Fitting a minibinder to a STAS domain-containing protein

The chemical problem at this site is to cover small nonpolar groups while accommodating the charged and polar side chains among them. The target, a STAS domain-containing protein from Oscillospiraceae, presents just such a mixed surface across its loops and helices. Nothing here comes from an experiment: all structures and effects on binding are computed.

Target sequence: MINVELDSKKKAVKVTASGMLKADEVNSYLNELQEIVKKIDPSQYALIIDAREQKAIAPDALPCLEKALKLYTEIPFAKRFSVVLESAVAMQQVKRVGKDEVDQFIMVTSVEEVYKNL

Starting binder, 93 residues: SKFKVDYDELSPDMAKRLEKLLEKIEKFEYYDEIGLALLILIKAKPKAGKSGSKEDADDGDIALEVISWFIDESEDEELKKLKEEIKKLAEEN

The two are predicted to dock like this:
Amino acid sequence: MINVELDSKKKAVKVTASGMLKADEVNSYLNELQEIVKKIDPSQYALIIDAREQKAIAPDALPCLEKALKLYTEIPFAKRFSVVLESAVAMQQVKRVGKDEVDQFIMVTSVEEVYKNL
Amino acid sequence: SKFKVDYDELSPDMAKRLEKLLEKIEKFEYYDEIGLALLILIKAKPKAGKSGSKEDADDGDIALEVISWFIDESEDEELKKLKEEIKKLAEEN
Repeated sequence: MINVELDSKKKAVKVTASGMLKADEVNSYLNELQEIVKKIDPSQYALIIDAREQKAIAPDALPCLEKALKLYTEIPFAKRFSVVLESAVAMQQVKRVGKDEVDQFIMVTSVEEVYKNL
Repeated sequence: SKFKVDYDELSPDMAKRLEKLLEKIEKFEYYDEIGLALLILIKAKPKAGKSGSKEDADDGDIALEVISWFIDESEDEELKKLKEEIKKLAEEN
């Protein structure tokens, strides 16, 4: 499962990912993210990626993951945060397809840590 | 093989079996992801009856679940035959 939420009060776009992700799920989510971004000034918002419970992405969906990581860095968010992934497999998948993009994220251990750093 | 196995933490028998398994998967389209998960699985599940950290055991359980899922999604019958070999290897480690 992957879900995106806009929190206008906290000025955050929060992505939550869990389990095993397929290409259709990632593509559908990316469309939703882009629609949300059209409604805001991204330079006023933090991006929060909470993929702590993400186990893996399907190997044929790795191009979708690469596209997602590029999109996260191309949208001019004020700050980008990622909650440290629990799955070593998922973490290595992300590093393989988006090494340079991941470097643009502030790594945290919880969503509450993000709000302390805003 | 693309994956270099760190044999210092594995028994010689386990290292040989792992190396042969990595060679079998190299010909498949998803070999990179299956091989990565397999290495994580083997290093996260120390020998039976030995104390490992809870976090290492959780990594091994997740890795095994992910390997099974990758193989099922591939719909490759040769890879499906390797699932049982992979499960057996993980249990014997």

On the target, M20, A56, P59, L62, A88 and V89 supply nonpolar surface, while K22, K55, D60, E86, Q92, Q93 and R96 supply charges and hydrogen-bonding groups. The binder faces them mainly with its second and third helices. Every substitution is made in the binder, and each step is compared with the parent sequence, the most favorable design up to that point.

1. Under evaluation is E33D + V66I + F70A, and the resulting binder is predicted to hold the target far more loosely than the parent sequence. No reliable complex emerges. In the parent, E33 on helix 2 lies against target P59 and L62, hydrogen-bonds to Q93 and forms a salt bridge with R96. On helix 3, V66 meets target M20, K55, A56 and V89, while F70 covers A56, P59 and V89. Aspartate shortens the reach, isoleucine adds bulk and alanine removes a ring; any could be responsible.

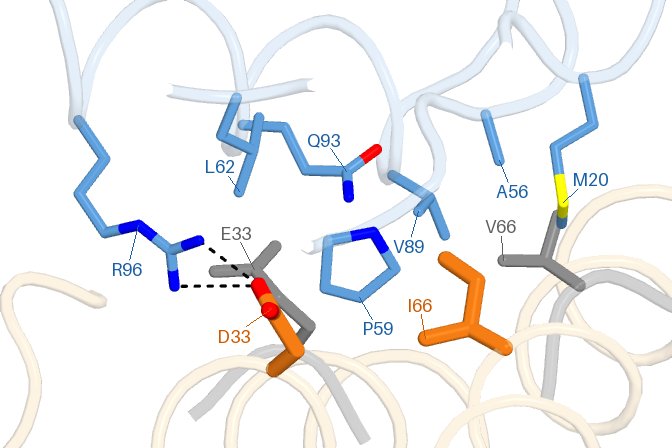
E33D and V66I near target M20, P59, V89, Q93 and R96, with old side chains gray, new ones orange and target residues blue. Each close-up shows one of several predicted models, with close polar atoms joined by dashes; some don't hold up in repeat predictions, and the text doesn't count them.

2. I40V is likely a major setback. The parent's I40, on helix 2, rests against target A88 and V89, whereas the variant cannot be placed with confidence. Valine is also nonpolar and branched, but one carbon smaller, so the inference is that this patch needs the full reach of isoleucine.

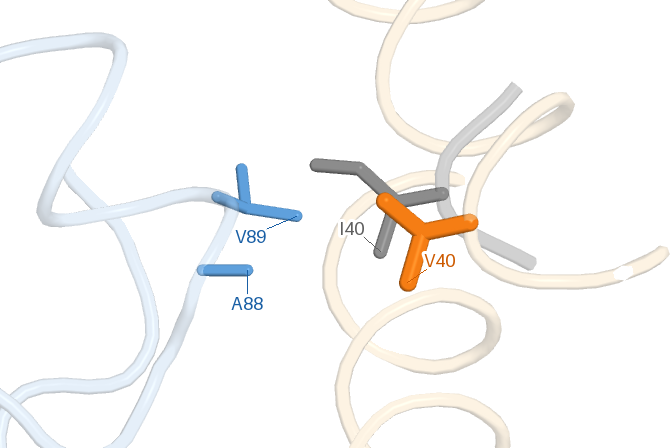
I40V overlaid on the parent pose, beside target A88 and V89.

3. Y30N + E33F + I62M + E73L leaves the binder much weaker in prediction, with its placement uncertain. The loop residue Y30 gives up the ring that lies over target P59 and D60, and I62 changes shape beside target K55 and S87. Neutral side chains at 33 and 73 cannot keep the salt bridges to target R96 and K22. These effects cannot be separated.

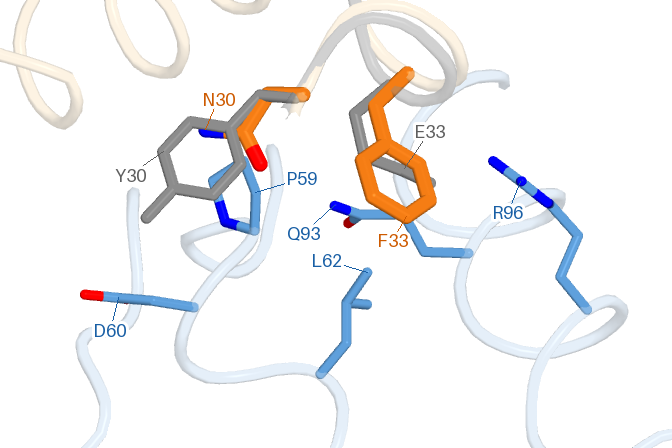
E33F and Y30N overlaid on the parent pose, near target P59, D60, Q93 and R96.

4. The L39I variant is compared with the parent sequence, and its predicted binding is worse. Neither side chain at this helix 2 position keeps contact with the target, yet binder F70 loses touch with target A56. Moving the branch point nearer the backbone may alter the binder's internal packing, though the contacts do not establish a cause.

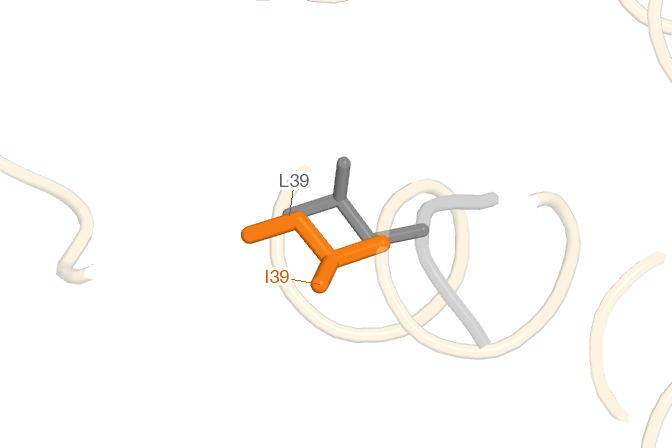
L39I, with no target residue near enough to be drawn.

5. For D32N + D59A + F70V, predicted affinity is far lower than the parent's. Binder D32 only grazes target R96, and binder D59 is similarly peripheral to target E86 and A88. The variant removes both charges and shrinks the ring covering target P59. Lost nonpolar coverage is a plausible cause, but there is no trustworthy complex to check it against.

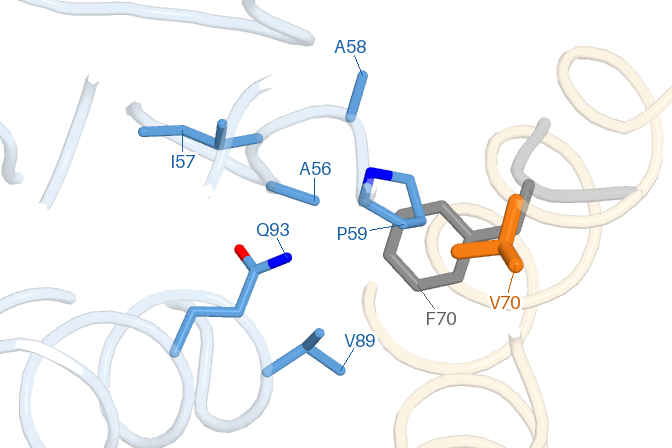
F70V overlaid on the parent pose, near target A56, P59 and V89.

6. When D32E + L36H + F70V is introduced, the modelled complex is much weaker, and its geometry is unresolved. Position 32 keeps its charge this time, while a polar ring replaces the leucine lying against target Q92. F70V recurs, which makes it a suspect, although it is not tested alone. The starting design remains the parent.

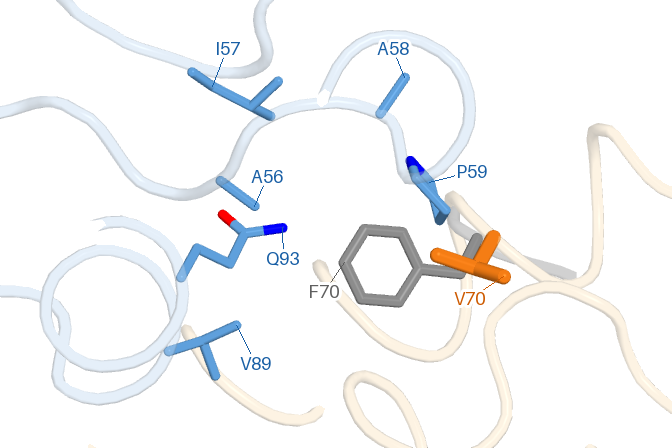
F70V overlaid on the parent pose, with target A56, I57, A58 and P59.

7. Next comes L36M + D56A + D58E + I62T, and the result is a tighter predicted binder than the parent sequence. M36 keeps leucine's contact with target Q92 and also reaches V89, as suits a longer, flexible nonpolar chain. Binder T62 stays against target K55 but lets go of S87. Binder positions 56 and 58 make no lasting target contact before or after. Methionine is an attractive explanation, but the gain belongs to the set, and all four substitutions enter the parent sequence.

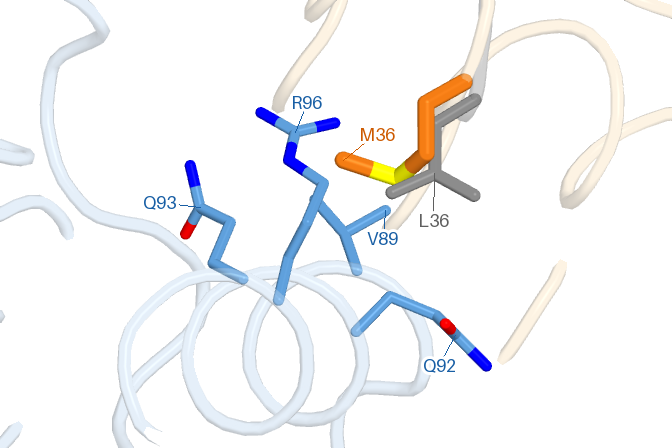
L36M beside target V89, Q92, Q93 and R96.

8. I40V + K87E + E91D is likely a large setback. I40 reaches target A88, V89 and Q92 in this parent, whereas V40 retains only V89. Binder positions 87 and 91, on helix 4, stay clear of the target. Binder E33 loses target P59 and its hydrogen bond to Q93, and binder E65 loses its packing against target K55. New contacts, from binder D32 to target R96 and binder E73 to target P59, evidently do not compensate. The shrunken footprint of valine agrees with step 2.

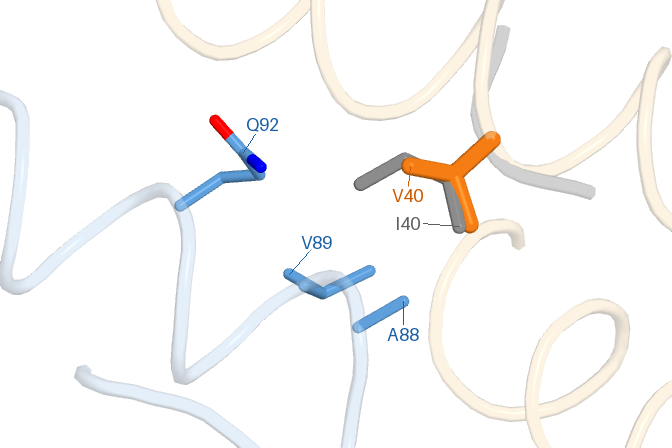
I40V beside target A88, V89 and Q92.

9. F70I leaves the binder far weaker by prediction. F70 covers target A56 and P59 in the parent, and the variant finds no dependable binding arrangement. Isoleucine preserves nonpolar character but replaces a flat ring with a smaller, branched shape. In this particular sequence background, that exchange appears to be poorly tolerated.

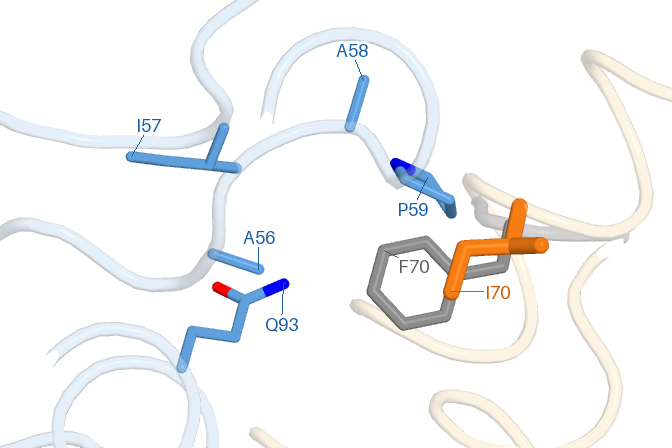
F70I overlaid on the parent pose, near target A56, P59 and Q93.

10. The E55K variant is set against the parent sequence, and its computed binding is better. Binder E55, on helix 3, has no persistent partner, while the new lysine hydrogen-bonds to the backbone of target E86. Lysine offers a long hydrogen-bond donor, and reversing the charge may also suit the neighborhood of an acidic residue. This substitution acts alone, so it earns the credit and joins the parent sequence.

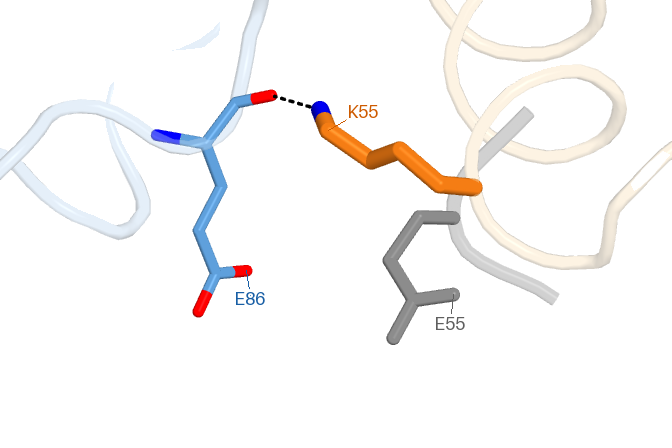
E55K beside target E86.

11. With Y30T + V66A + F70V, expected affinity falls far below the parent's, and no convincing complex forms. All three side chains shrink: Y30 over target P59 and D60, V66 against target M20, K55 and A56, and F70 over A56 and P59. Together they probably leave too little surface to cover this stretch of the target.

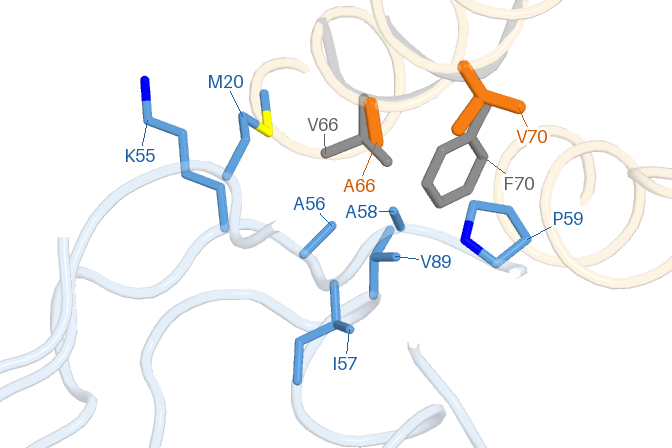
F70V and V66A overlaid on the parent pose, near target M20, K55, A56 and P59.

12. When Y30G + M36E + W69Y + F70K is introduced, the predicted complex is far weaker and cannot be reliably positioned. Glycine removes the ring at 30, and tyrosine reduces the broad W69 surface spanning target M20, K22 and A56 through A58. Charges replace nonpolar groups beside target V89 and P59. Burying charge without a partner is generally costly, but no single cause is isolated here.

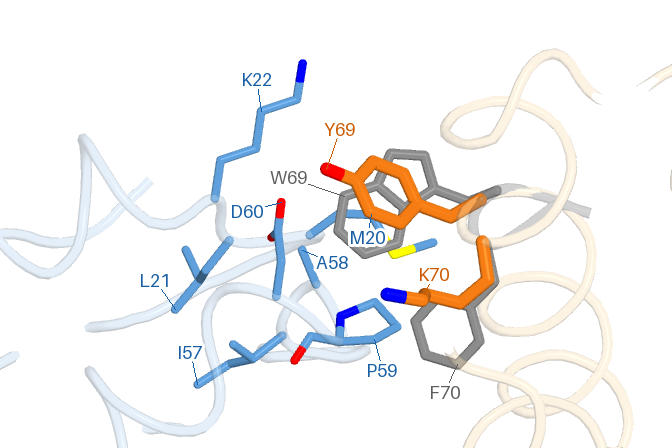
W69Y and F70K overlaid on the parent pose, near target M20, K22, A58 and P59.

13. Now D59Q is evaluated, and the resulting binder is predicted to be about as tight as the parent sequence. Where aspartate only brushes target E86 and A88, glutamine hydrogen-bonds to both backbones and nestles against A88. However, binder K55 loses its own bond to target E86, and binder W69 loses target A56. Gains and losses seem to cancel, and the parent keeps D59.

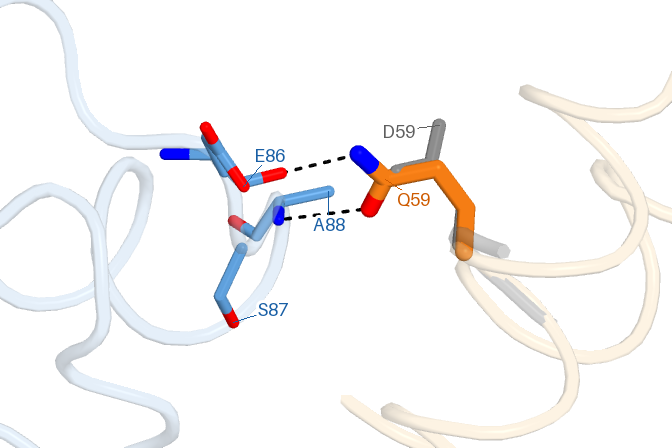
D59Q beside target E86, S87 and A88.

14. I40E + K55D + F70Y is likely a severe setback. The binder shifts on the target. E40 merely skims target S87, A88 and V89, and binder D55 loses the bond to target E86. Y70 leaves target A56 and P59 for glancing contact with L62 and Q93. Binder Y30 and E33 also leave P59, moving to target R96 and Q92 respectively. Acids seem ill suited to both the nonpolar patch and the E86 region, though their effects are entangled with that of tyrosine.

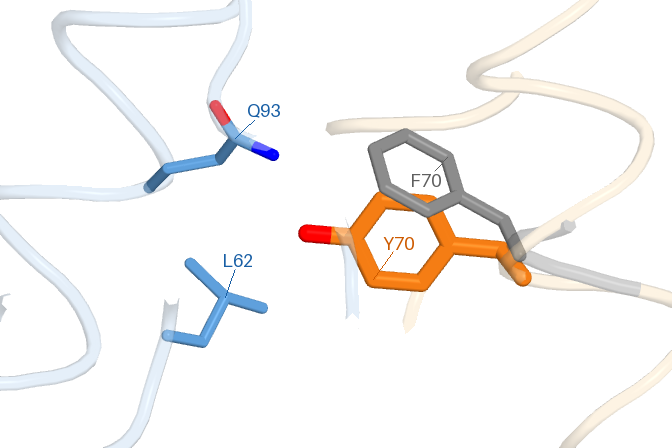
F70Y near target L62 and Q93, with the parent binder overlaid on the new pose.

15. L39I + F70I + E91D leaves the binder stronger in prediction. I70 keeps target P59 but gives up A56, while positions 39 and 91 still make no regular target contact. Binder D59 gains a hydrogen bond to the backbone of target A88, binder T62 reaches target V89, and binder W69 reaches target P59. Binder E65 and V66 release target K55, ending a salt bridge.

Both L39I and F70I were unfavorable alone in earlier parents, and E91D belonged to an unfavorable set. Their effects apparently depend on one another or on the background, which now includes E55K. The contacts suggest a resettled interface without explaining the reversal. All three enter the parent sequence.

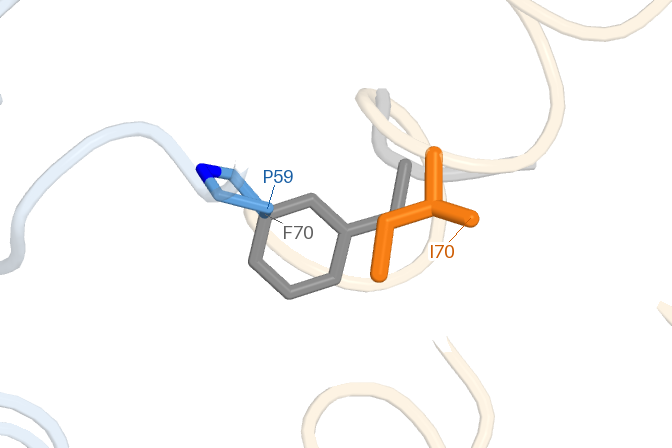
F70I beside target P59, with the parent binder overlaid on the new pose.

16. The E33A + D59H + W69K variant is weighed against the parent sequence, and its modelled binding is far worse, with no credible placement. Alanine cannot supply E33's links to target Q93 and R96. Histidine changes the residue bonded to the backbone of target A88, and lysine replaces the indole spread over target M20, A58, P59 and D60. Any of these could matter.

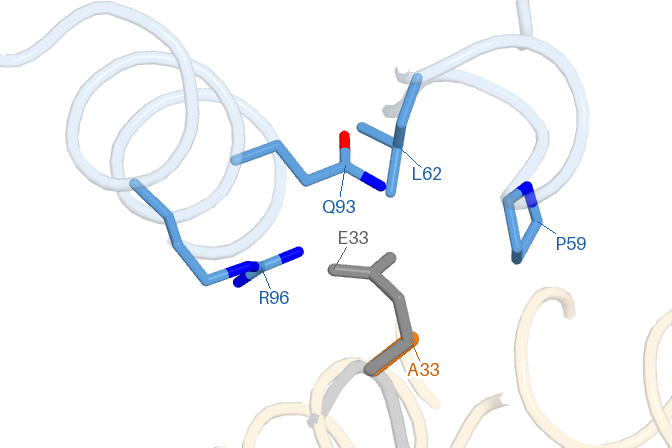
E33A overlaid on the parent pose, near target P59, L62, Q93 and R96.

17. For Y30F + I40F + E65Y + I70T, computed affinity is much lower than the parent's, and the binding geometry is uncertain. Position 30 loses its hydroxyl, rings arrive at 40 and 65 beside target A88 and M20 respectively, and a smaller, polar threonine faces target P59. Crowding or lost nonpolar contact could each contribute. The parent is retained.

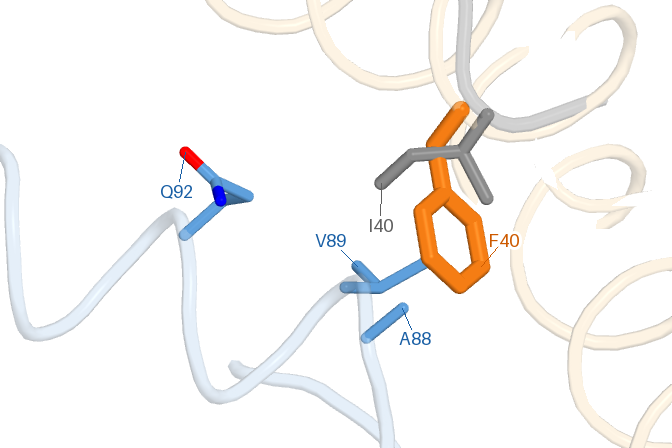
I40F overlaid on the parent pose, near target A88, V89 and Q92.

The best design overall is that of step 15, carrying L36M + L39I + E55K + D56A + D58E + I62T + F70I + E91D. It is predicted to bind far better than the start, with a confidently modelled interface.

Final binder: SKFKVDYDELSPDMAKRLEKLLEKIEKFEYYDEIGMALIILIKAKPKAGKSGSKKAAEDGDTALEVISWIIDESEDEELKKLKEEIKKLADEN

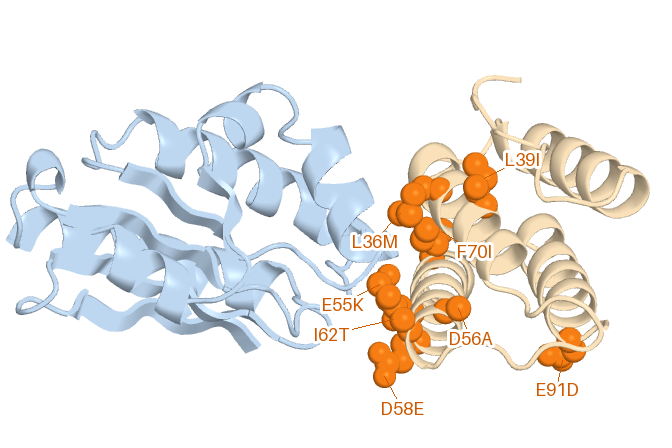
The final complex, with the target pale blue, the binder pale orange and side chains that differ from the start as orange spheres.

The predictions favor nonpolar coverage of two target patches. Around target M20 and P59, the binder uses aromatic Y30 and W69, with a sizable nonpolar residue at 70, phenylalanine or isoleucine depending on the background. Around target A88, V89 and Q92, they favor isoleucine at 40 and accommodate methionine at 36.

Polar contacts complete the fit. Binder E33 engages target Q93 and R96, with binder D32 also pairing with R96. Binder K55 bonds to the backbone of target E86, and binder position 59 accepts aspartate or, in the background tested, glutamine near target A88. The evidence for individual side chains is clearest at 40 and 55; Y30, E33 and W69 were changed only in combinations.

The predictions argue against trimming I40, shrinking several contact residues together or placing charges on the nonpolar patches. They also favor judging positions 39 and 70 in the context of the whole sequence, since substitutions that hurt alone can belong to a better combination.